# Fitting a nanobody to a DUF1569 protein

The target is a DUF1569 domain-containing protein from Chitinophagaceae.

Target sequence: MKVDINKREELNKLFDEITETTTGSWGVMKAQNMIEHLAMIIEHSNGKRTIEQRTTDEEANAIKQKMIYSDMEIPQGLKSPLLPEEAAPFRFSNLDEAKKDLIKQLDDFEMYFKNNPEAKPTQPRMGPLNHNEWIILHNKHLTHHFKQFGVLVAE

Starting nanobody, numbered sequentially along its chain: EVQLVESGGGVVQPGGSLRLSCAASGSTFSIILAAWYRQAPGKQRELVALILGNFLTWSADSVKGRFTISRVNAKDTVYLQMNSLRPEDTALYYCYMAVFIGGGEYDYWGQGTLVTVSS

Modelled complex:
Amino acid sequence: MKVDINKREELNKLFDEITETTTGSWGVMKAQNMIEHLAMIIEHSNGKRTIEQRTTDEEANAIKQKMIYSDMEIPQGLKSPLLPEEAAPFRFSNLDEAKKDLIKQLDDFEMYFKNNPEAKPTQPRMGPLNHNEWIILHNKHLTHHFKQFGVLVAE
Amino acid sequence: EVQLVESGGGVVQPGGSLRLSCAASGSTFSIILAAWYRQAPGKQRELVALILGNFLTWSADSVKGRFTISRVNAKDTVYLQMNSLRPEDTALYYCYMAVFIGGGEYDYWGQGTLVTVSS
């Protein structure tokens, strides 16, 4: 099962399953760390941050072909250089406030591309991505963490 | 500081095989991305294969099915297995790594190892 950020009603049901006691099957993040981490990553795509590409154009294209244009999923249980493992201090006072922020970042993502349909915000490893490419990436990223935290069934 | 040392180059007949190794040593680090590049005389350097983390691998169309990149975490070593070698594979092969050290990300290049494919 995979997340689809364009199916907001189904996505909100998944968010409702995450509580203060929800734990990850691996890694060090608490539920609120994971929600705040997702929100920060979405900020890379909604016009709020300018991010430098850290790969050559050849490397970026190669990574994009595998991550966006194949059905490869992010492996469970491995440290990924795309997804820093961190139990950072909380940015919000509680999980509900963190969820409200994540929903806002997703709303801002939609609005950004409605107002800027040809925009290509930069992903550090894959370079400039268009709207559809970012949707695919966010779907894979949310799917990975929802499986990590038992909200989706891991295969 | 990290140093990259390539090995395994040499002269081989068409159809032969070689295995290149790139050993990373130095400060405590994590390999984010590793790649093999090659440069034939008079040509631009080109990406041959890459590995992101320990799971995403990619090879250029010109070598797909013949060259395989791999990595052994315990040894901080990246390999390029080259099979069914052709004269057009003759080049200086460079190892490249992006690594995380403490709070920063850094790039390193090896000095290259020569591969010659000839009758």
């Amino acid at each position: 099962m995979k997340v689809d950020i364009n199916k907001r009603e189904e996505l909100n049901k998944l968010f409702d399953e995450i509580t203060e006691t929800t734990t990850g099957s691996w890694g060090v993040m608490k539920a609120q760390n994971m929600i705040e981490h997702l929100a920060m990553i979405i900020e890379h795509s909604n016009g709020k941050r300018t991010i430098e590409q850290r790969t050559t154009d050849e490397e970026a294209n190669a990574i994009k072909q595998k991550m966006i244009y194949s059905d490869m999923e992010i492996p469970q249980g491995l440290k990924s250089p795309l997804l820093p493992e961190e139990a950072a201090p909380f940015r919000f006072s509680n999980l509900d406030e963190a969820k409200k922020d994540l929903i806002k970042q997703l709303d801002d993502f939609e609005m950004y591309f409605k107002n800027n349909p040809e925009a290509k915000p930069t992903q550090p490893r894959m370079g400039p991505l268009n709207h559809n490419e970012w949707i695919i990436l966010h779907n894979k990223h949310l799917t990975h963490h929802f499986k990590q935290f038992g909200v989706l069934v891991a295969e | 500081e990290v140093q990259l040392v390539e090995s395994g180059g040499g002269v081989v007949q068409p159809g032969g095989s070689l295995r290149l190794s790139c050993a990373a040593s130095g400060s405590t680090f994590s390999i984010i991305l590793a790649a093999w590049y090659r440069q034939a005389p008079g040509k631009q350097r080109e990406l041959v294969a890459l590995i992101l983390g320990n799971f995403l691998t990619w090879s250029a169309d010109s070598v797909k099915g013949r060259f395989t990149i791999s990595r052994v975490n315990a040894k901080d070593t990246v390999y390029l297995q080259m099979n069914s070698l052709r004269p057009e594979d003759t080049a200086l092969y460079y190892c490249y790594m992006a690594v995380f050290i403490g709070g920063g990300e850094y790039d390193y290049w090896g000095q290259g190892t020569l591969v010659t494919v000839s009758s």

All structures and binding outcomes here are computer predictions, not laboratory measurements.

## The helical face and its neighbouring loops

Q: What does L50N/L52V do in the binder's CDR2?

A: Predicted binding is greatly reduced against the starting design, our reference. Binder Leu50 lies against target Glu59, Ala62 and Ile63, and Leu52 against target Ile63 and Pro81. The variant cannot be placed reliably, perhaps because polar asparagine and shorter valine cover this patch poorly.

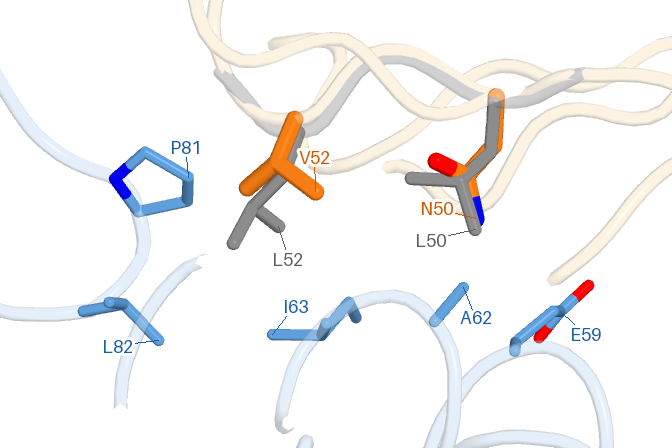
L50N/L52V overlaid on the earlier pose, with old side chains gray, new ones orange, and target Glu59, Ala62, Ile63 and Pro81 blue. Here and below, any dashes link polar atoms that lie close in one sampled model; a bond that most other predictions lack is treated as absent in the text.

Q: How does S30R/L33F fare in CDR1?

A: It comes out far behind in the prediction. Binder Ser30 has no stable contact, while Leu33 grazes target Thr55, Glu59 and Ile63. Phenylalanine may crowd that space, but the variant's pose is too uncertain to tell.

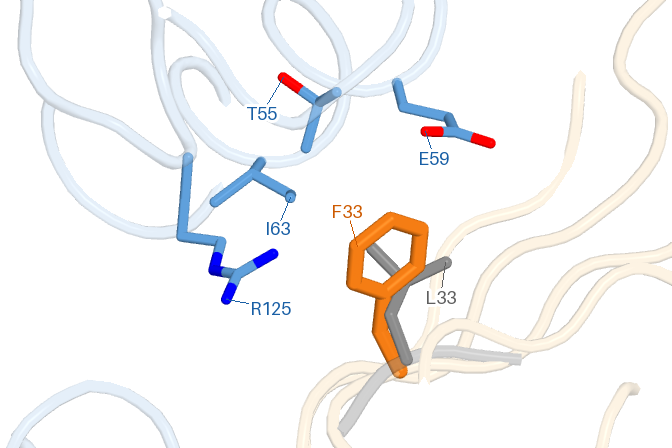
L33F overlaid on the earlier pose, near target Thr55, Glu59 and Ile63.

Q: What about I32L/L56F, spanning CDR1 and CDR2?

A: The pair is expected to hurt badly. Binder Ile32 rests on target Pro81, and Leu56 on target Lys66, Met67 and Met72. Both replacements stay hydrophobic, yet no dependable pose emerges, suggesting that shape matters too.

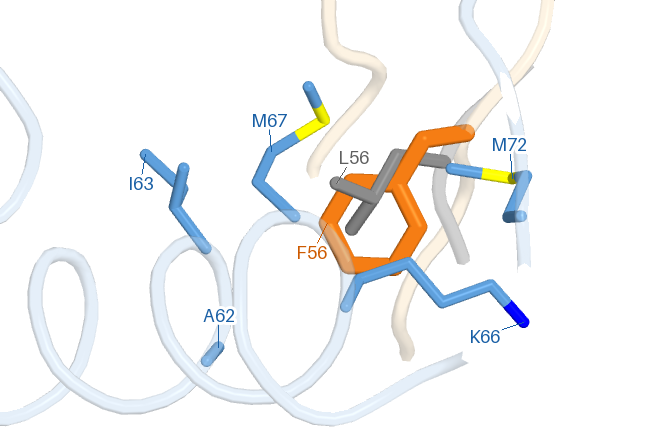
L56F beside target Lys66, Met67 and Met72.

Q: What follows from L33I/L52P/Y96R, one replacement in each CDR?

A: Predicted binding is reduced. Binder Arg96 keeps the tyrosine's contact with target Glu59 and adds a salt bridge to it. However, Pro52 loses target Pro81 and Ile33 no longer brushes target Ile63, which may outweigh that gain.

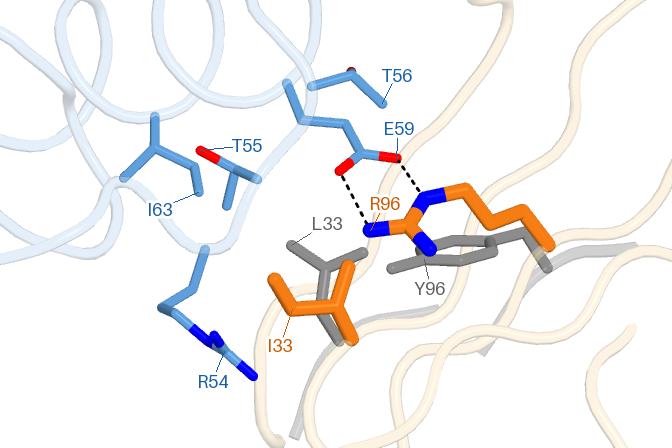
Y96R and L33I near target Thr56, Glu59 and Ile63.

Q: And I32F/L56F, with an aromatic ring at both positions?

A: It falls far behind in the prediction, with no trustworthy pose to show whether the contacts with target Pro81, Lys66, Met67 and Met72 survive. Both rounds containing L56F fare badly, but both also replace binder Ile32, so the cause remains open.

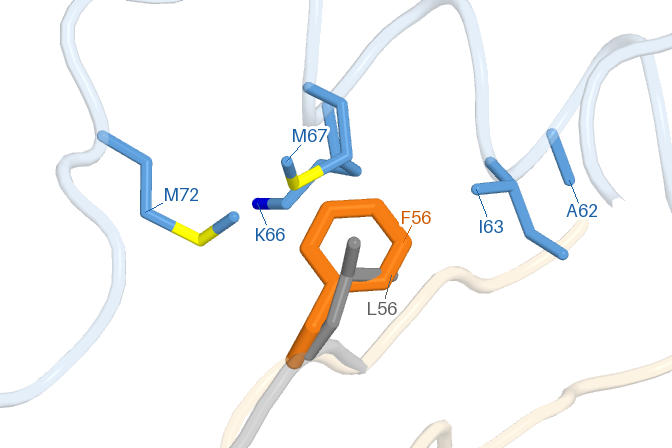
L56F overlaid on the earlier pose, near target Lys66, Met67 and Met72.

Q: Where does A34S/F55G/F100L leave the design?

A: Predicted binding is sharply reduced, and the binder's placement becomes uncertain. Of the original residues, only Phe55 makes steady contact, with target Met72 and Pro75. Glycine removes that ring and loosens the backbone, a plausible source of the loss.

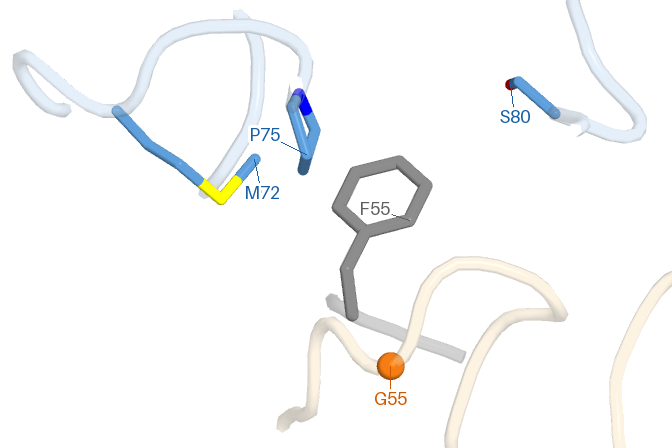
F55G overlaid on the earlier pose, near target Met72 and Pro75.

## Around target Arg54, Glu59 and Pro81

Q: What happens with S30R/Y96R/E105D, in CDR1 and CDR3?

A: It comes out far ahead in the prediction and becomes the reference. Unlike serine, binder Arg30 hydrogen-bonds to the backbone of target Pro81. Binder Arg96 adds a salt bridge to target Glu59. Binder Asp105 retains glutamate's salt bridges with target Arg54 and Arg125, trading packing on Arg54 for a backbone hydrogen bond. Each could contribute, although both arginines also appear in earlier losing combinations.

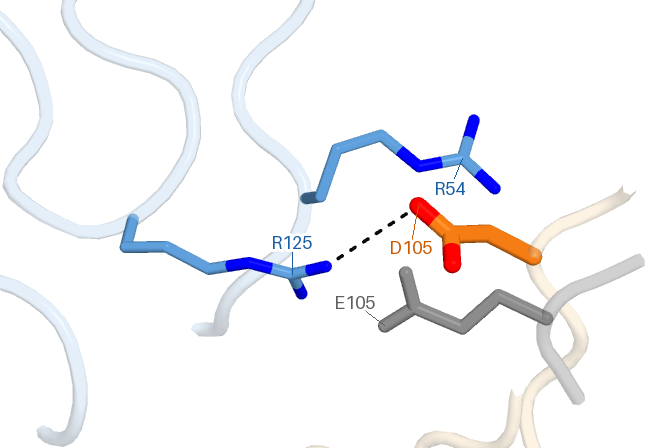
E105D with target Arg54 and Arg125.

Q: From there, what does R96Y/F100L/D105E do to CDR3?

A: It is expected to hurt greatly. Tyrosine cannot keep the salt bridge to target Glu59, and the other replacements alter binder Asp105, bonded to target Arg54, and Phe100, which has no steady partner. No reliable pose results, so retaining binder Arg30 appears insufficient here.

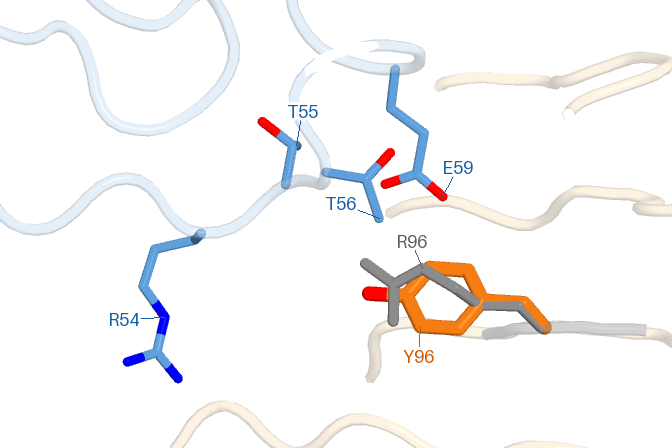
R96Y overlaid on the earlier pose, near target Thr56 and Glu59.

Q: How does R30S/A35M/G53S compare?

A: It lands far behind in the prediction. Binder Ser30 loses the bond to target Pro81, which Ser53 only grazes, while Met35 presses on target Glu59 where alanine hardly reached. The pose shifts, possibly from methionine's bulk: binder Tyr37 loses its hydrogen bond to target Thr56, and Arg96 its packing on target Glu59.

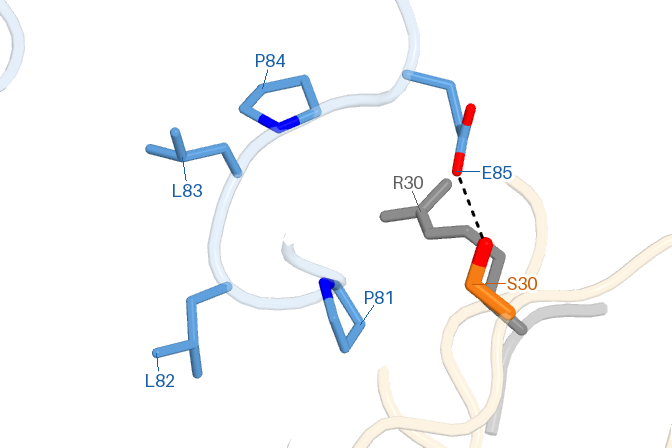
R30S beside target Pro81, Leu82 and Leu83.

Q: What if the round is R30S/F55W instead?

A: Predicted binding is essentially unchanged, and the reference stays. The bond to target Pro81 disappears, but binder Trp55 extends beyond target Met72 and Pro75 to Met67, Ile74, Leu78 and Pro81. Broader packing may offset the lost bond, or neither may matter much.

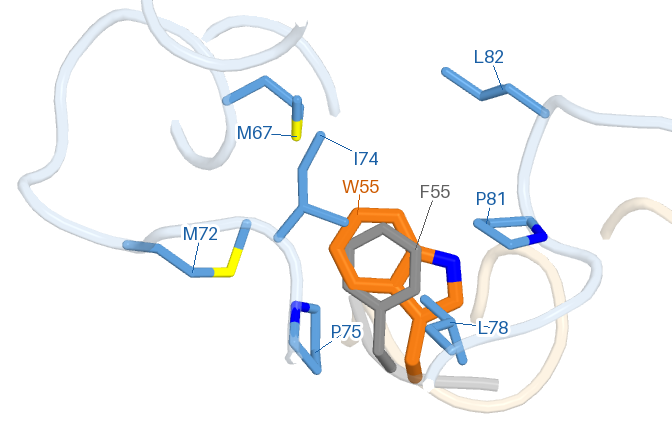
F55W among target Met67, Met72, Ile74, Pro75 and Leu78.

Q: What is the effect of G53F/T57Q in CDR2?

A: Predicted binding is improved, and both replacements enter the reference. Binder Gly53 only skims target Pro81 and Leu82, whereas phenylalanine settles against both and Leu78. Binder Phe100 now meets target Leu82 as well. Since Gln57, like threonine, merely brushes target Lys66, hydrophobic coverage is the likelier explanation, though neither replacement is tested alone.

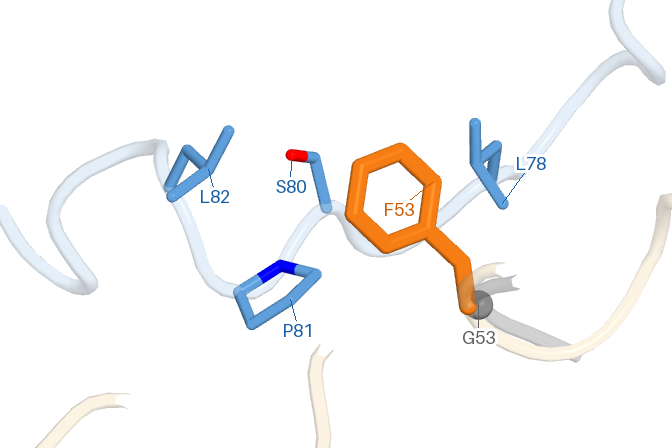
G53F with target Leu78, Pro81 and Leu82.

## The helix at target Glu59 and Ile63

Q: How does this reference respond to L33M/L50D?

A: The variant comes out far behind in the prediction, without a dependable pose. Binder Leu50 contacts target Glu59 and Ile63, which Leu33 lightly touches. Aspartate would put a negative charge beside that glutamate and remove hydrophobic surface, both probably costly.

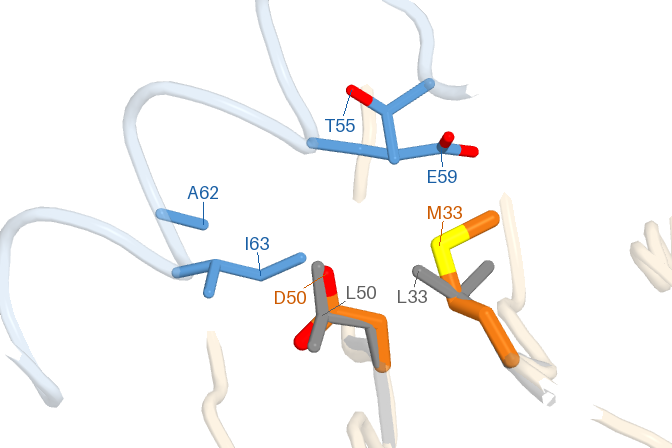
L33M/L50D overlaid on the earlier pose, near target Glu59 and Ile63.

Q: What about the larger side chains of I32Y/L50F?

A: They are expected to hurt substantially. Binder Phe50 keeps leucine's partners and adds target Ala62, while Tyr32 keeps target Arg125 but loses Leu82. Binder Arg30 also loses its hydrogen bonds to the backbone of target Pro81 and Leu83. Extra packing apparently fails to compensate for releasing that loop.

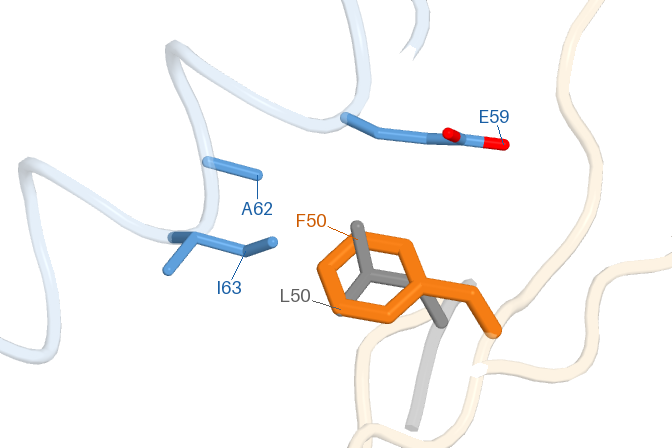
L50F with target Glu59, Ala62 and Ile63.

Q: Where does A35N/D107W land?

A: Far behind in the prediction. Binder Asn35 turns a glancing contact with target Glu59 into a hydrogen bond. Binder Trp107 lies against target Arg54, Thr55 and Glu59 and bonds to Arg54's backbone, but gives up aspartate's salt bridge to that arginine. This loss, with that of binder Arg30's bond to target Leu83, may outweigh the additions.

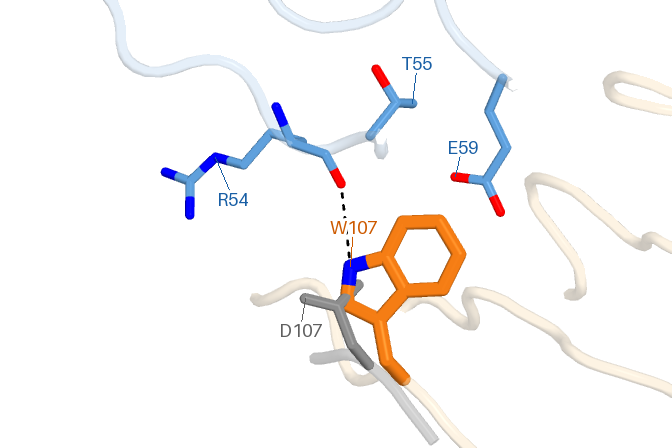
D107W with target Arg54, Thr55 and Glu59.

## Target Arg54 and Arg125

Q: What does I31V/I32K/R96S bring?

A: Predicted binding is greatly reduced. Binder Ile32's packing against target Leu82 and Arg125 gives way to a lysine near that arginine, probably repelling it. Binder Ser96 loses the salt bridge to target Glu59, while Val31 and Arg30 lose touch with target Pro81.

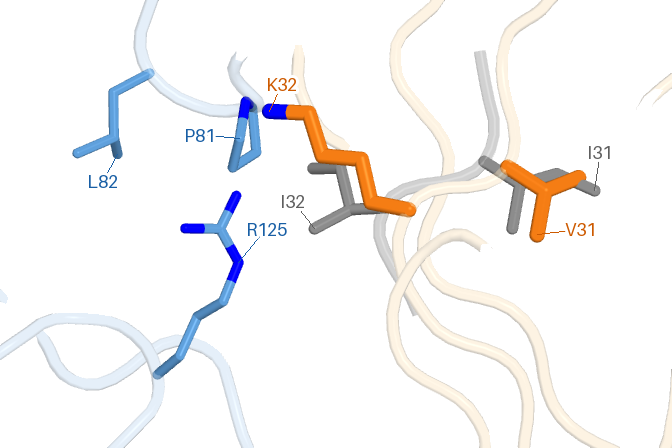
I31V and I32K near target Pro81, Leu82 and Arg125.

Q: How does L33I/F100M/D105T turn out?

A: It comes out behind in the prediction. Binder Ile33 remains a marginal contact, Met100 loses target Leu82, and neutral Thr105 cannot form salt bridges with target Arg54 and Arg125. Binder Asp107 loses its bridge too, so weaker charge pairing likely contributes.

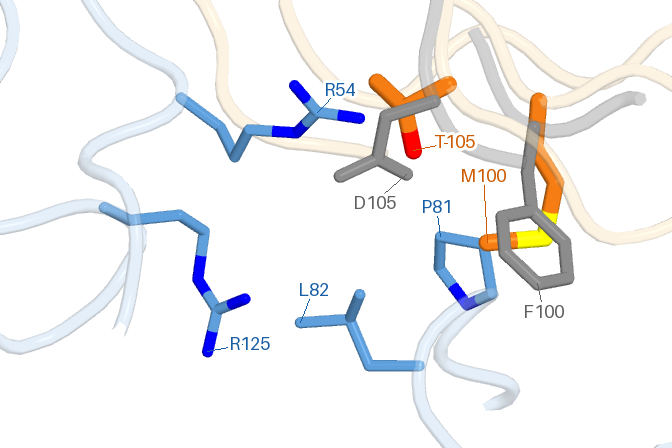
D105T and F100M near target Arg54, Leu82 and Arg125.

Q: And R96Y/A98D/D105E, all within CDR3?

A: It is expected to hurt considerably. Binder Asp98 forms a salt bridge to target Arg125, which alanine only grazed, and Glu105 still pairs with both target arginines. Yet the backbone bond to target Arg54, binder Leu52's contact with target Arg125 and the salt bridge to target Glu59 all vanish, apparently at greater cost.

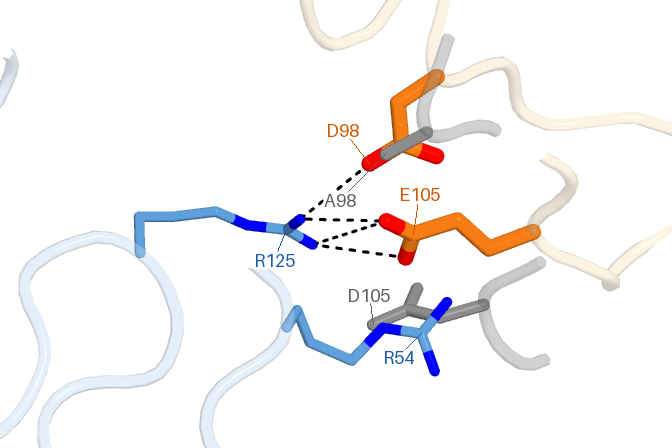
D105E and A98D with target Arg54 and Arg125.

## The whole interface

The best design carries S30R/G53F/T57Q/Y96R/E105D and comes out far ahead of the start in the prediction, with a confidently modelled interface.

Final sequence: EVQLVESGGGVVQPGGSLRLSCAASGSTFRIILAAWYRQAPGKQRELVALILFNFLQWSADSVKGRFTISRVNAKDTVYLQMNSLRPEDTALYYCRMAVFIGGGDYDYWGQGTLVTVSS

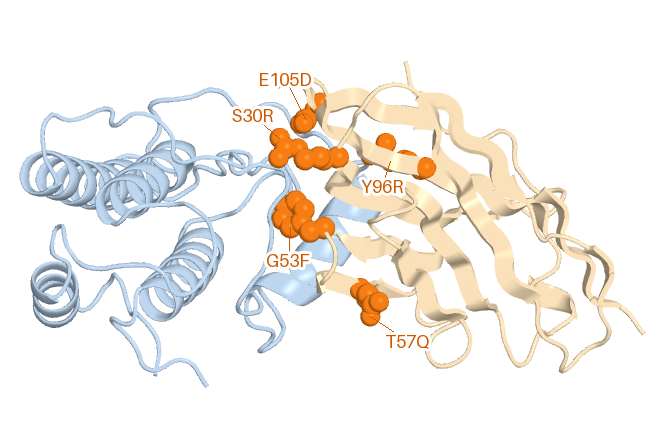
The final complex, with the target pale blue, the binder pale orange and side chains differing from the start as orange spheres.

The predictions favor complementary charges: binder Arg96 against target Glu59, Asp105 against target Arg54 and Arg125, and Asp107 against target Arg54. Binder Arg30 bonds to the backbone of target Pro81 and Leu83, though serine is tolerated there alongside F55W. Framework Tyr37 and Leu47, never varied, add hydrogen bonds to target Thr56, Glu58 and Glu59.

They also favor fitted hydrophobic side chains: binder Leu50, Leu52 and Leu56, with Trp58, along the target helix; aromatic rings at binder positions 53 and 55 over the target loop from Met72 to Leu82; and binder Ile32 and Phe100 against target Leu82.

Because replacements always come in groups, individual preferences remain inferences. The predictions disfavor combinations that put polar residues at binder position 50, positive charge at 32, extra bulk at 32, 33, 35, 50 or 56, or glycine at 55, and those that sacrifice the salt bridges for new contacts elsewhere.